Student: The target is a bacterial YdhG-like domain-containing protein: MKSPKFNSVEEYLASLDPTKERTLRSVIDLILTQFPELESKMSWNVPNIHRNGKYVVGVCAYKHHLTFSPWSFRVIENFKVRLGKFVLFKNCFQIPVDWEIDEELVKDLVRARLAELD

The starting nanobody is: QVQLVESGGGLVQAGGSLRLSCAASGFTSDHYVFHWYRQAPGKEREWVAAISTFDGSTHYADSVKGRFTISRDNAKNTVYLQMNSLKPEDTAVYYCNVEILVGPFHIKEYWGQGTQVTVSA

Tutor: All structures and binding outcomes here are predictions, with no measurements behind them.

Student: Numbering each chain sequentially, is the nanobody with Val33→Ala and Leu101→Met a downgrade from the start?

Tutor: No, it is predicted to be a lateral move, so the start stays. The mutations shrink a CDR1 side chain and make a CDR3 one more flexible, but neither design has a reliable pose to interpret.

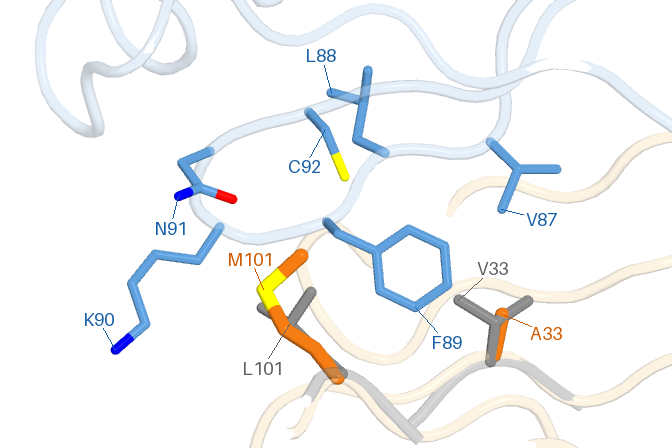
Val33→Ala and Leu101→Met near target Val87, Phe89 and Asn91, with old side chains gray, new ones orange and target residues blue. Each close-up shows one of several predicted models, with close polar atoms joined by dashes; the text follows the consensus of the predictions, so the two can differ.

Student: Should I expect Phe54→Leu with Glu99→Asp to boost binding?

Tutor: No, expect a decline. CDR2 loses an aromatic ring and a CDR3 acid gets shorter. With the placement still uncertain, contacts cannot explain the drop.

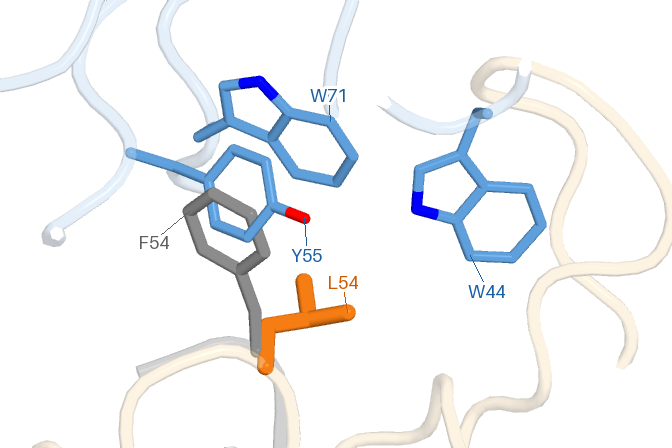
Phe54→Leu, with the old binder overlaid on the new pose, near target Trp44, Tyr55 and Trp71.

Student: Does His31→Asn with Phe105→Ile strengthen, weaken or preserve binding?

Tutor: It strengthens it greatly, by this estimate, giving the best design so far. A defined pose emerges. In CDR1, Asn31 rests against target Phe89 and Lys90 and hydrogen-bonds to the latter's backbone. In CDR3, Ile105 meets target Trp44, Val46, Gly58 and Trp71, a hydrophobic patch suited to an aliphatic side chain. Neither mutation can take sole credit.

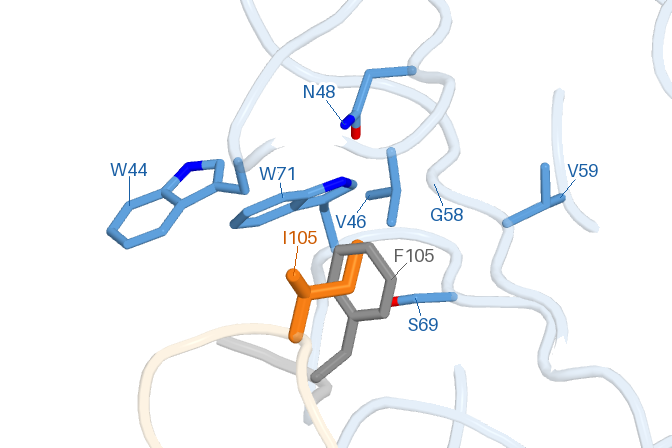
Phe105→Ile among target Trp44, Val46, Gly58 and Trp71.

Student: Does adding Phe54→Leu and His106→Pro improve affinity?

Tutor: No, predicted affinity drops sharply, and the pose becomes unreliable. The binder's Phe54 lies against target Ile76, Leu88, Phe89 and Lys90, while its His106 hydrogen-bonds to the backbone of target Trp44. Leucine offers less surface and proline cannot donate that bond, so either could be responsible.

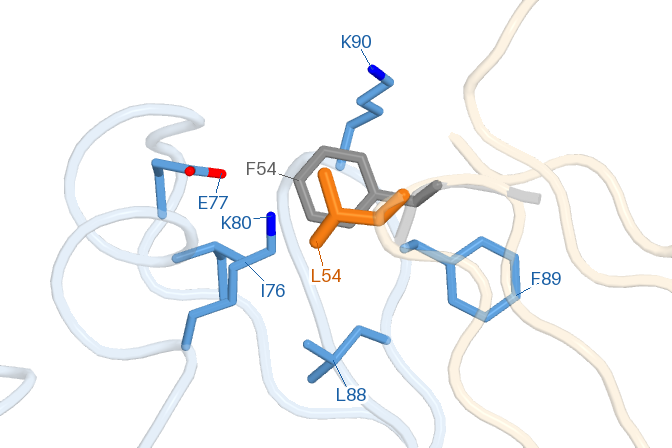
Phe54→Leu beside target Ile76, Leu88, Phe89 and Lys90.

Student: True or false: Ile105→Trp strengthens binding.

Tutor: False; modelled binding gets weaker. Tryptophan reaches further, adding target Val59, Cys60, Ser69 and a backbone hydrogen bond to Tyr62. But binder Pro104, His106 and Ile107 lose their hydrogen bonds to target Asn91, Trp44 and Tyr62, respectively. The bulky ring probably displaces its own loop.

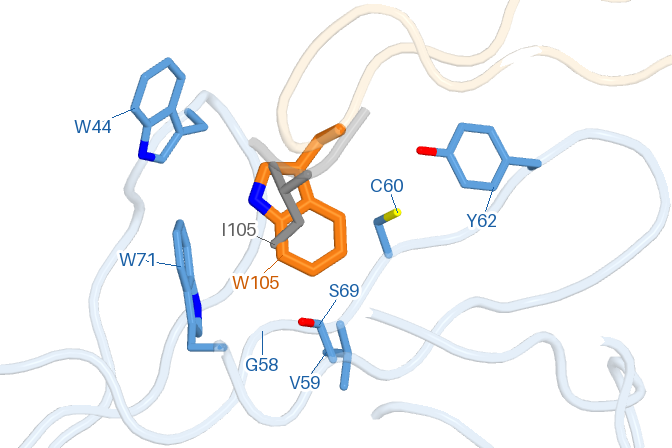
Ile105→Trp among target Trp44, Cys60, Tyr62 and Trp71.

Student: Is His59→Asn a downgrade from the best design so far?

Tutor: Yes, a large predicted downgrade, with no dependable pose. His59 in CDR2 lies along target Lys85, Phe86 and Val87, hydrogen-bonding to the Phe86 backbone. Asparagine can also donate hydrogen bonds, but may lack the ring's reach and packing surface.

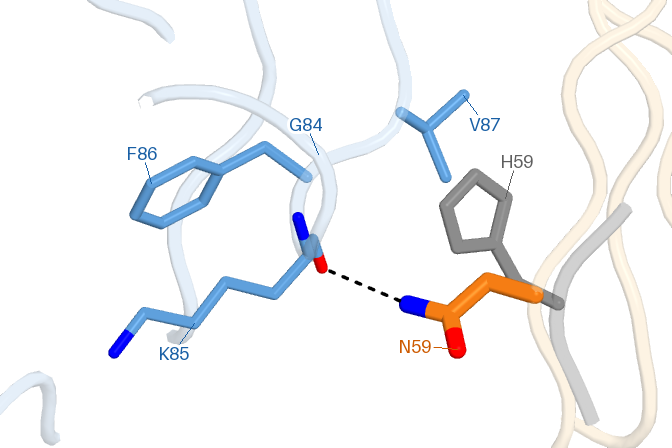
His59→Asn beside target Lys85, Phe86 and Val87.

Student: Should I expect a boost from Val33→Phe?

Tutor: No, expect a steep decline. The binder's Val33 fits against target Val87 and Phe89, and with phenylalanine there the nanobody has no clear placement. The spot is hydrophobic but seemingly too tight for a ring.

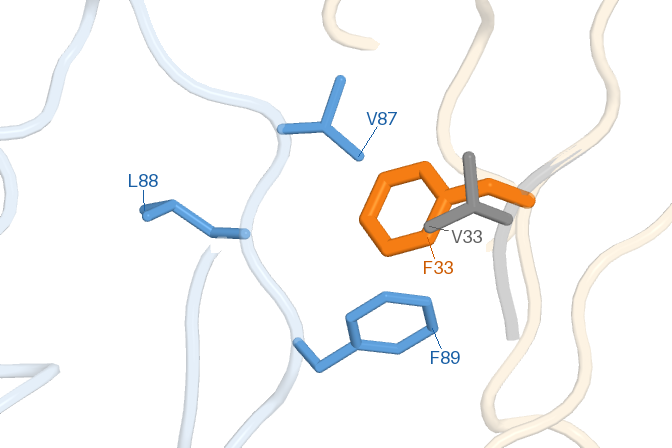
Val33→Phe facing target Val87, Leu88 and Phe89.

Student: What is your best estimate for Phe34→Arg: stronger, weaker or unchanged?

Tutor: Stronger, by this estimate, and it is carried forward. This CDR1 position goes from aromatic to positively charged, yet neither side chain consistently touches the target, so contacts leave the gain unexplained.

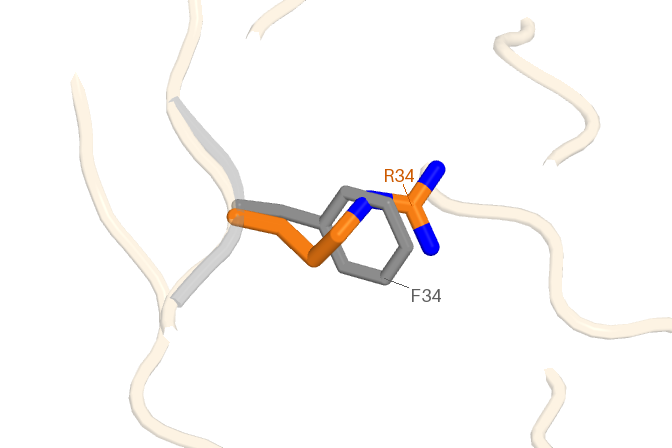
Phe34→Arg, with no target residue close enough to draw.

Student: Do Ser52→Thr and Leu101→Thr improve affinity?

Tutor: No, predicted affinity is steady, and they are not kept. In CDR2, Ser52's hydrogen bond to the target's Leu88 backbone gives way to glancing contact. Binder Thr101 keeps target Phe89 but loses Asn91. Binder His106 gains contact with target Val46, perhaps offsetting those losses.

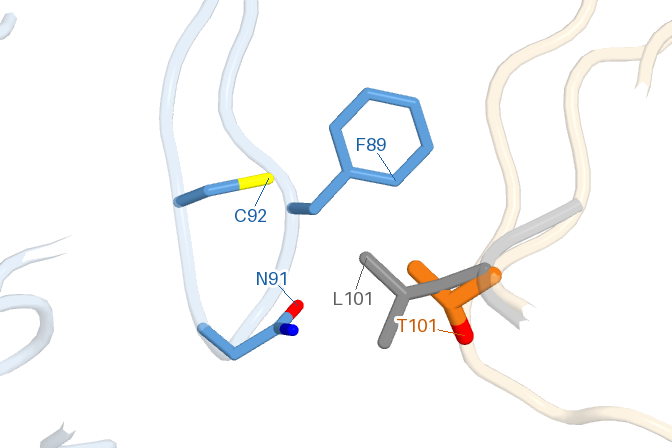
Leu101→Thr near target Phe89, Asn91 and Cys92.

Student: True or false: Asn31→Ile with Pro104→Leu strengthens binding.

Tutor: False; computed binding gets far weaker, and the pose is uncertain. Isoleucine's side chain cannot replace Asn31's hydrogen bonds, which now reach target Asn91 as well as Lys90. Binder Pro104 nestles against target Trp44 and Trp71, and its rigidity may shape CDR3. This round cannot separate the two effects.

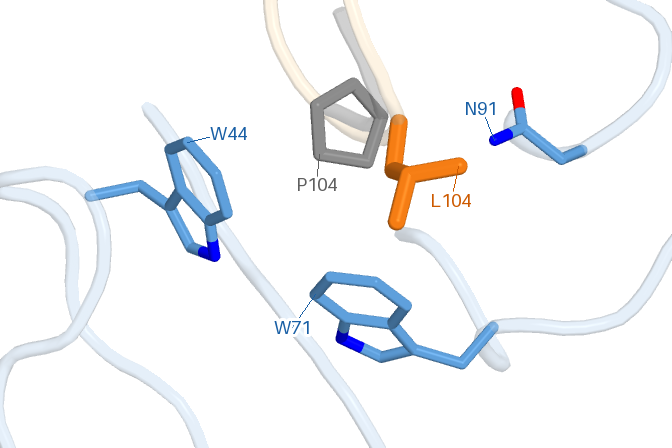
Pro104→Leu beside target Trp44, Trp71 and Asn91.

Student: Should Asn31→Asp count as a downgrade?

Tutor: Yes, a predicted downgrade. Aspartate keeps the packing against target Phe89 and Lys90 and the backbone hydrogen bond, but loses the bond to target Asn91. The shapes are similar, so the added charge or missing amide donor is the likely cause.

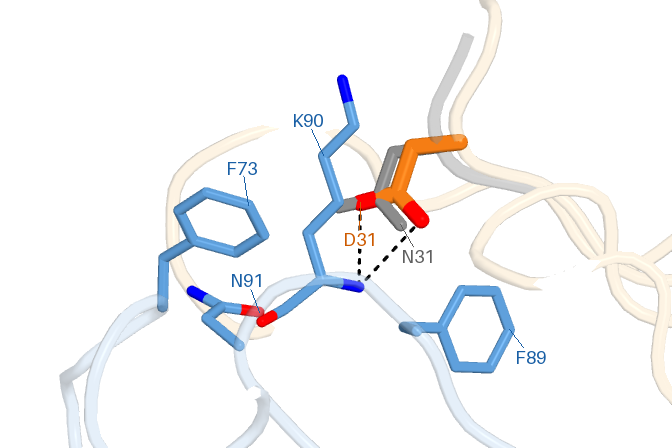
Asn31→Asp near target Phe89, Lys90 and Asn91.

Student: Should I expect Asp55→Met to boost binding?

Tutor: No, expect no real change, so aspartate stays. Asp55 in CDR2 only grazes target Leu88, while methionine leans on target Lys80. The position seems peripheral enough for extra packing to matter little.

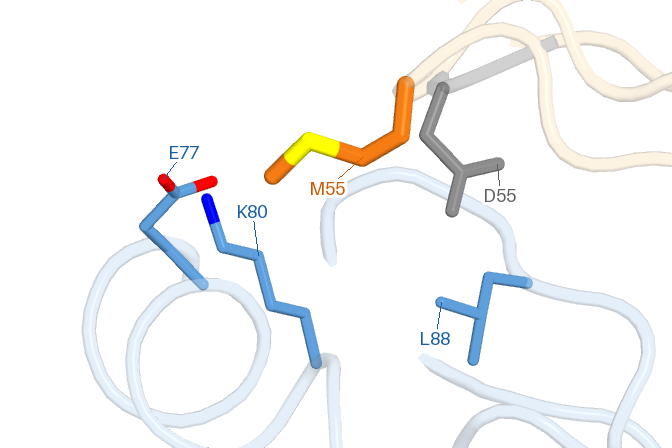
Asp55→Met near target Glu77, Lys80 and Leu88.

Student: Does Asn31→Val with Pro104→Arg strengthen, weaken or preserve binding?

Tutor: It weakens it greatly, by this estimate. Valine keeps the packing without the hydrogen bonds, and arginine loses target Trp44. The salt bridge from binder Asp30 to target Lys90 also goes, as do contacts with target Glu77 and Ser69. New contacts with target His64 and Val46 apparently cannot compensate, and either mutation may be to blame.

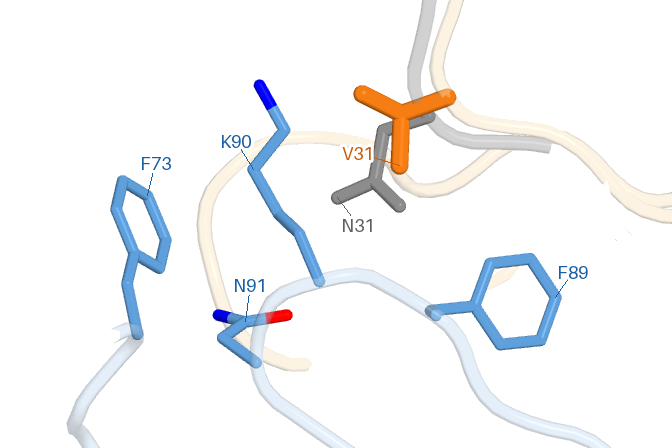
Asn31→Val facing target Phe89, Lys90 and Asn91.

Student: Does Asn31→Glu improve affinity?

Tutor: No, predicted affinity drops. Glutamate still touches target Lys90 but loses Phe89 and the hydrogen bonds. Although contacts form elsewhere, binder Asp30 again loses its salt bridge. A longer acid probably fits poorly beside that neighboring negative charge.

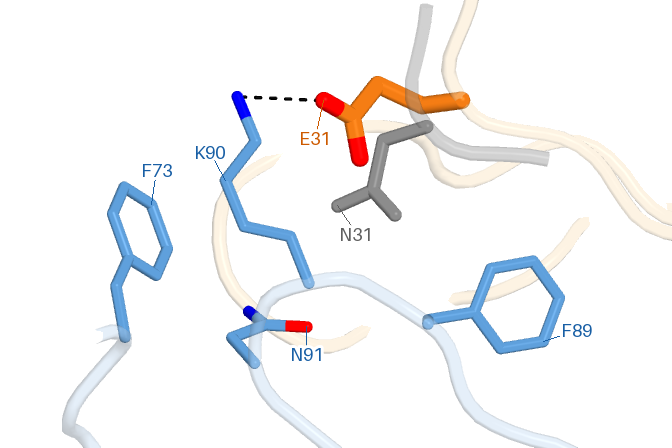
Asn31→Glu beside target Phe89, Lys90 and Asn91.

Student: True or false: Leu101→Met alone strengthens binding.

Tutor: True, modelled binding improves, making this the best design so far. Both side chains contact target Phe89 and Asn91, so no new partner explains it. Flexible, unbranched methionine may simply settle more snugly against the aromatic ring.

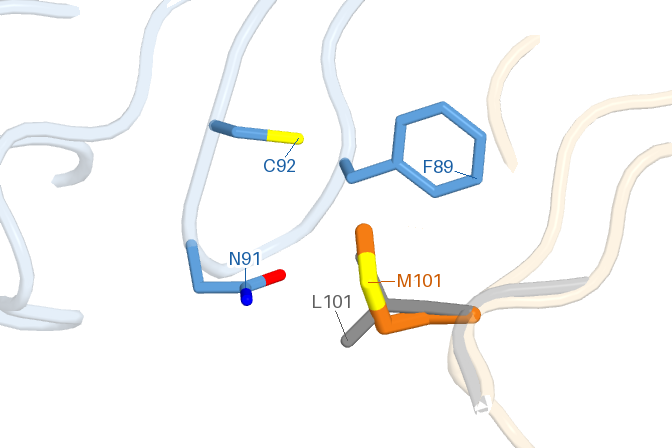
Leu101→Met next to target Phe89, Asn91 and Cys92.

Student: Is Tyr32→Asp a downgrade from that design?

Tutor: No, essentially a lateral move in the predictions, and it is not kept. Either residue at this CDR1 position merely brushes target Phe89, which may explain the tolerance. Binder Phe54 loses contact with target Glu77 at little apparent cost.

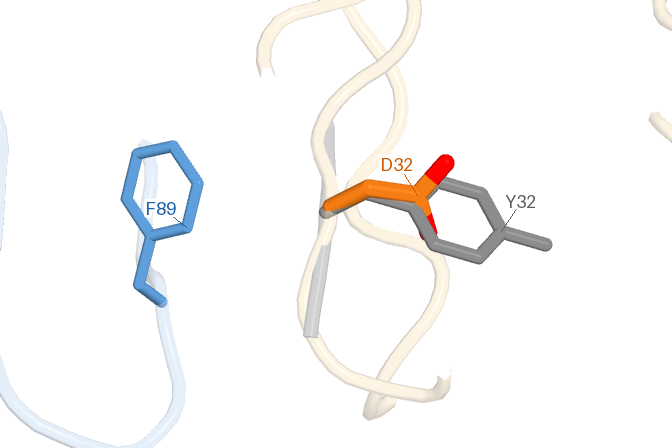
Tyr32→Asp near target Phe89.

Student: Should I expect Val33→Leu to boost binding?

Tutor: No, expect a decline. Leucine keeps target Val87 and Phe89 and adds Leu88 and Gln94, but touching more need not mean fitting better. Together with phenylalanine's larger drop, this suggests crowding.

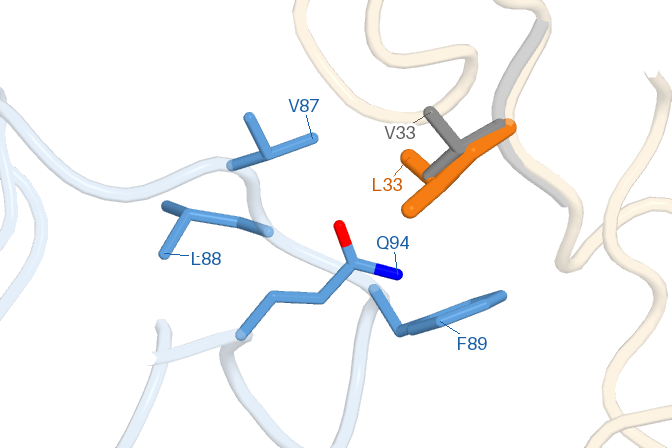
Val33→Leu among target Val87, Leu88, Phe89 and Gln94.

Student: Which design is best overall?

Tutor: The one carrying His31→Asn, Phe34→Arg, Leu101→Met and Phe105→Ile. It has a confidently modelled interface and is predicted to bind far better than the start: QVQLVESGGGLVQAGGSLRLSCAASGFTSDNYVRHWYRQAPGKEREWVAAISTFDGSTHYADSVKGRFTISRDNAKNTVYLQMNSLKPEDTAVYYCNVEIMVGPIHIKEYWGQGTQVTVSA

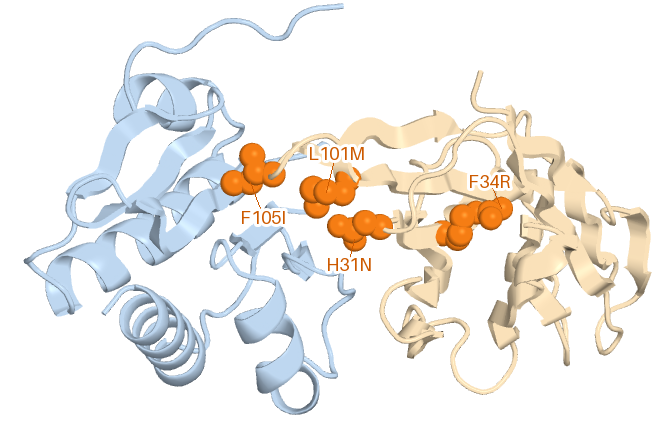
The final complex, with the target pale blue, the binder pale orange and the mutated side chains as orange spheres.

Student: What does this target want from a binder?

Tutor: The predictions favor covering two areas. Along the target's Lys85 to Asn91 stretch, they favor hydrogen bonds to the backbone from binder Asn31, His59 and Ser52, though the last appears dispensable. Around these sit the binder's compact Val33, aromatic Phe54 and flexible Met101, all against target Phe89, while its acidic Asp30 pairs with target Lys90.

At the target's Trp44 and Trp71 patch, they favor binder Pro104 and a medium-sized hydrophobe, Ile105, with the loop's His106 and Ile107 hydrogen-bonding alongside. Binder Glu99 adds hydrogen bonds to target His65 and Gln94, and binder Arg34 helps without steady contact. Evidence for binder positions 52, 54, 99, 104 and 106 is less direct, since they change only alongside another mutation, and positions 30 and 107 are never varied.

The predictions disfavor enlarging binder Val33, putting tryptophan at 105, shortening His59 to asparagine, and replacing Asn31 with an acid or, judging from paired mutations, a hydrophobe. Extra contacts seem a poor trade for a close fit and existing hydrogen bonds.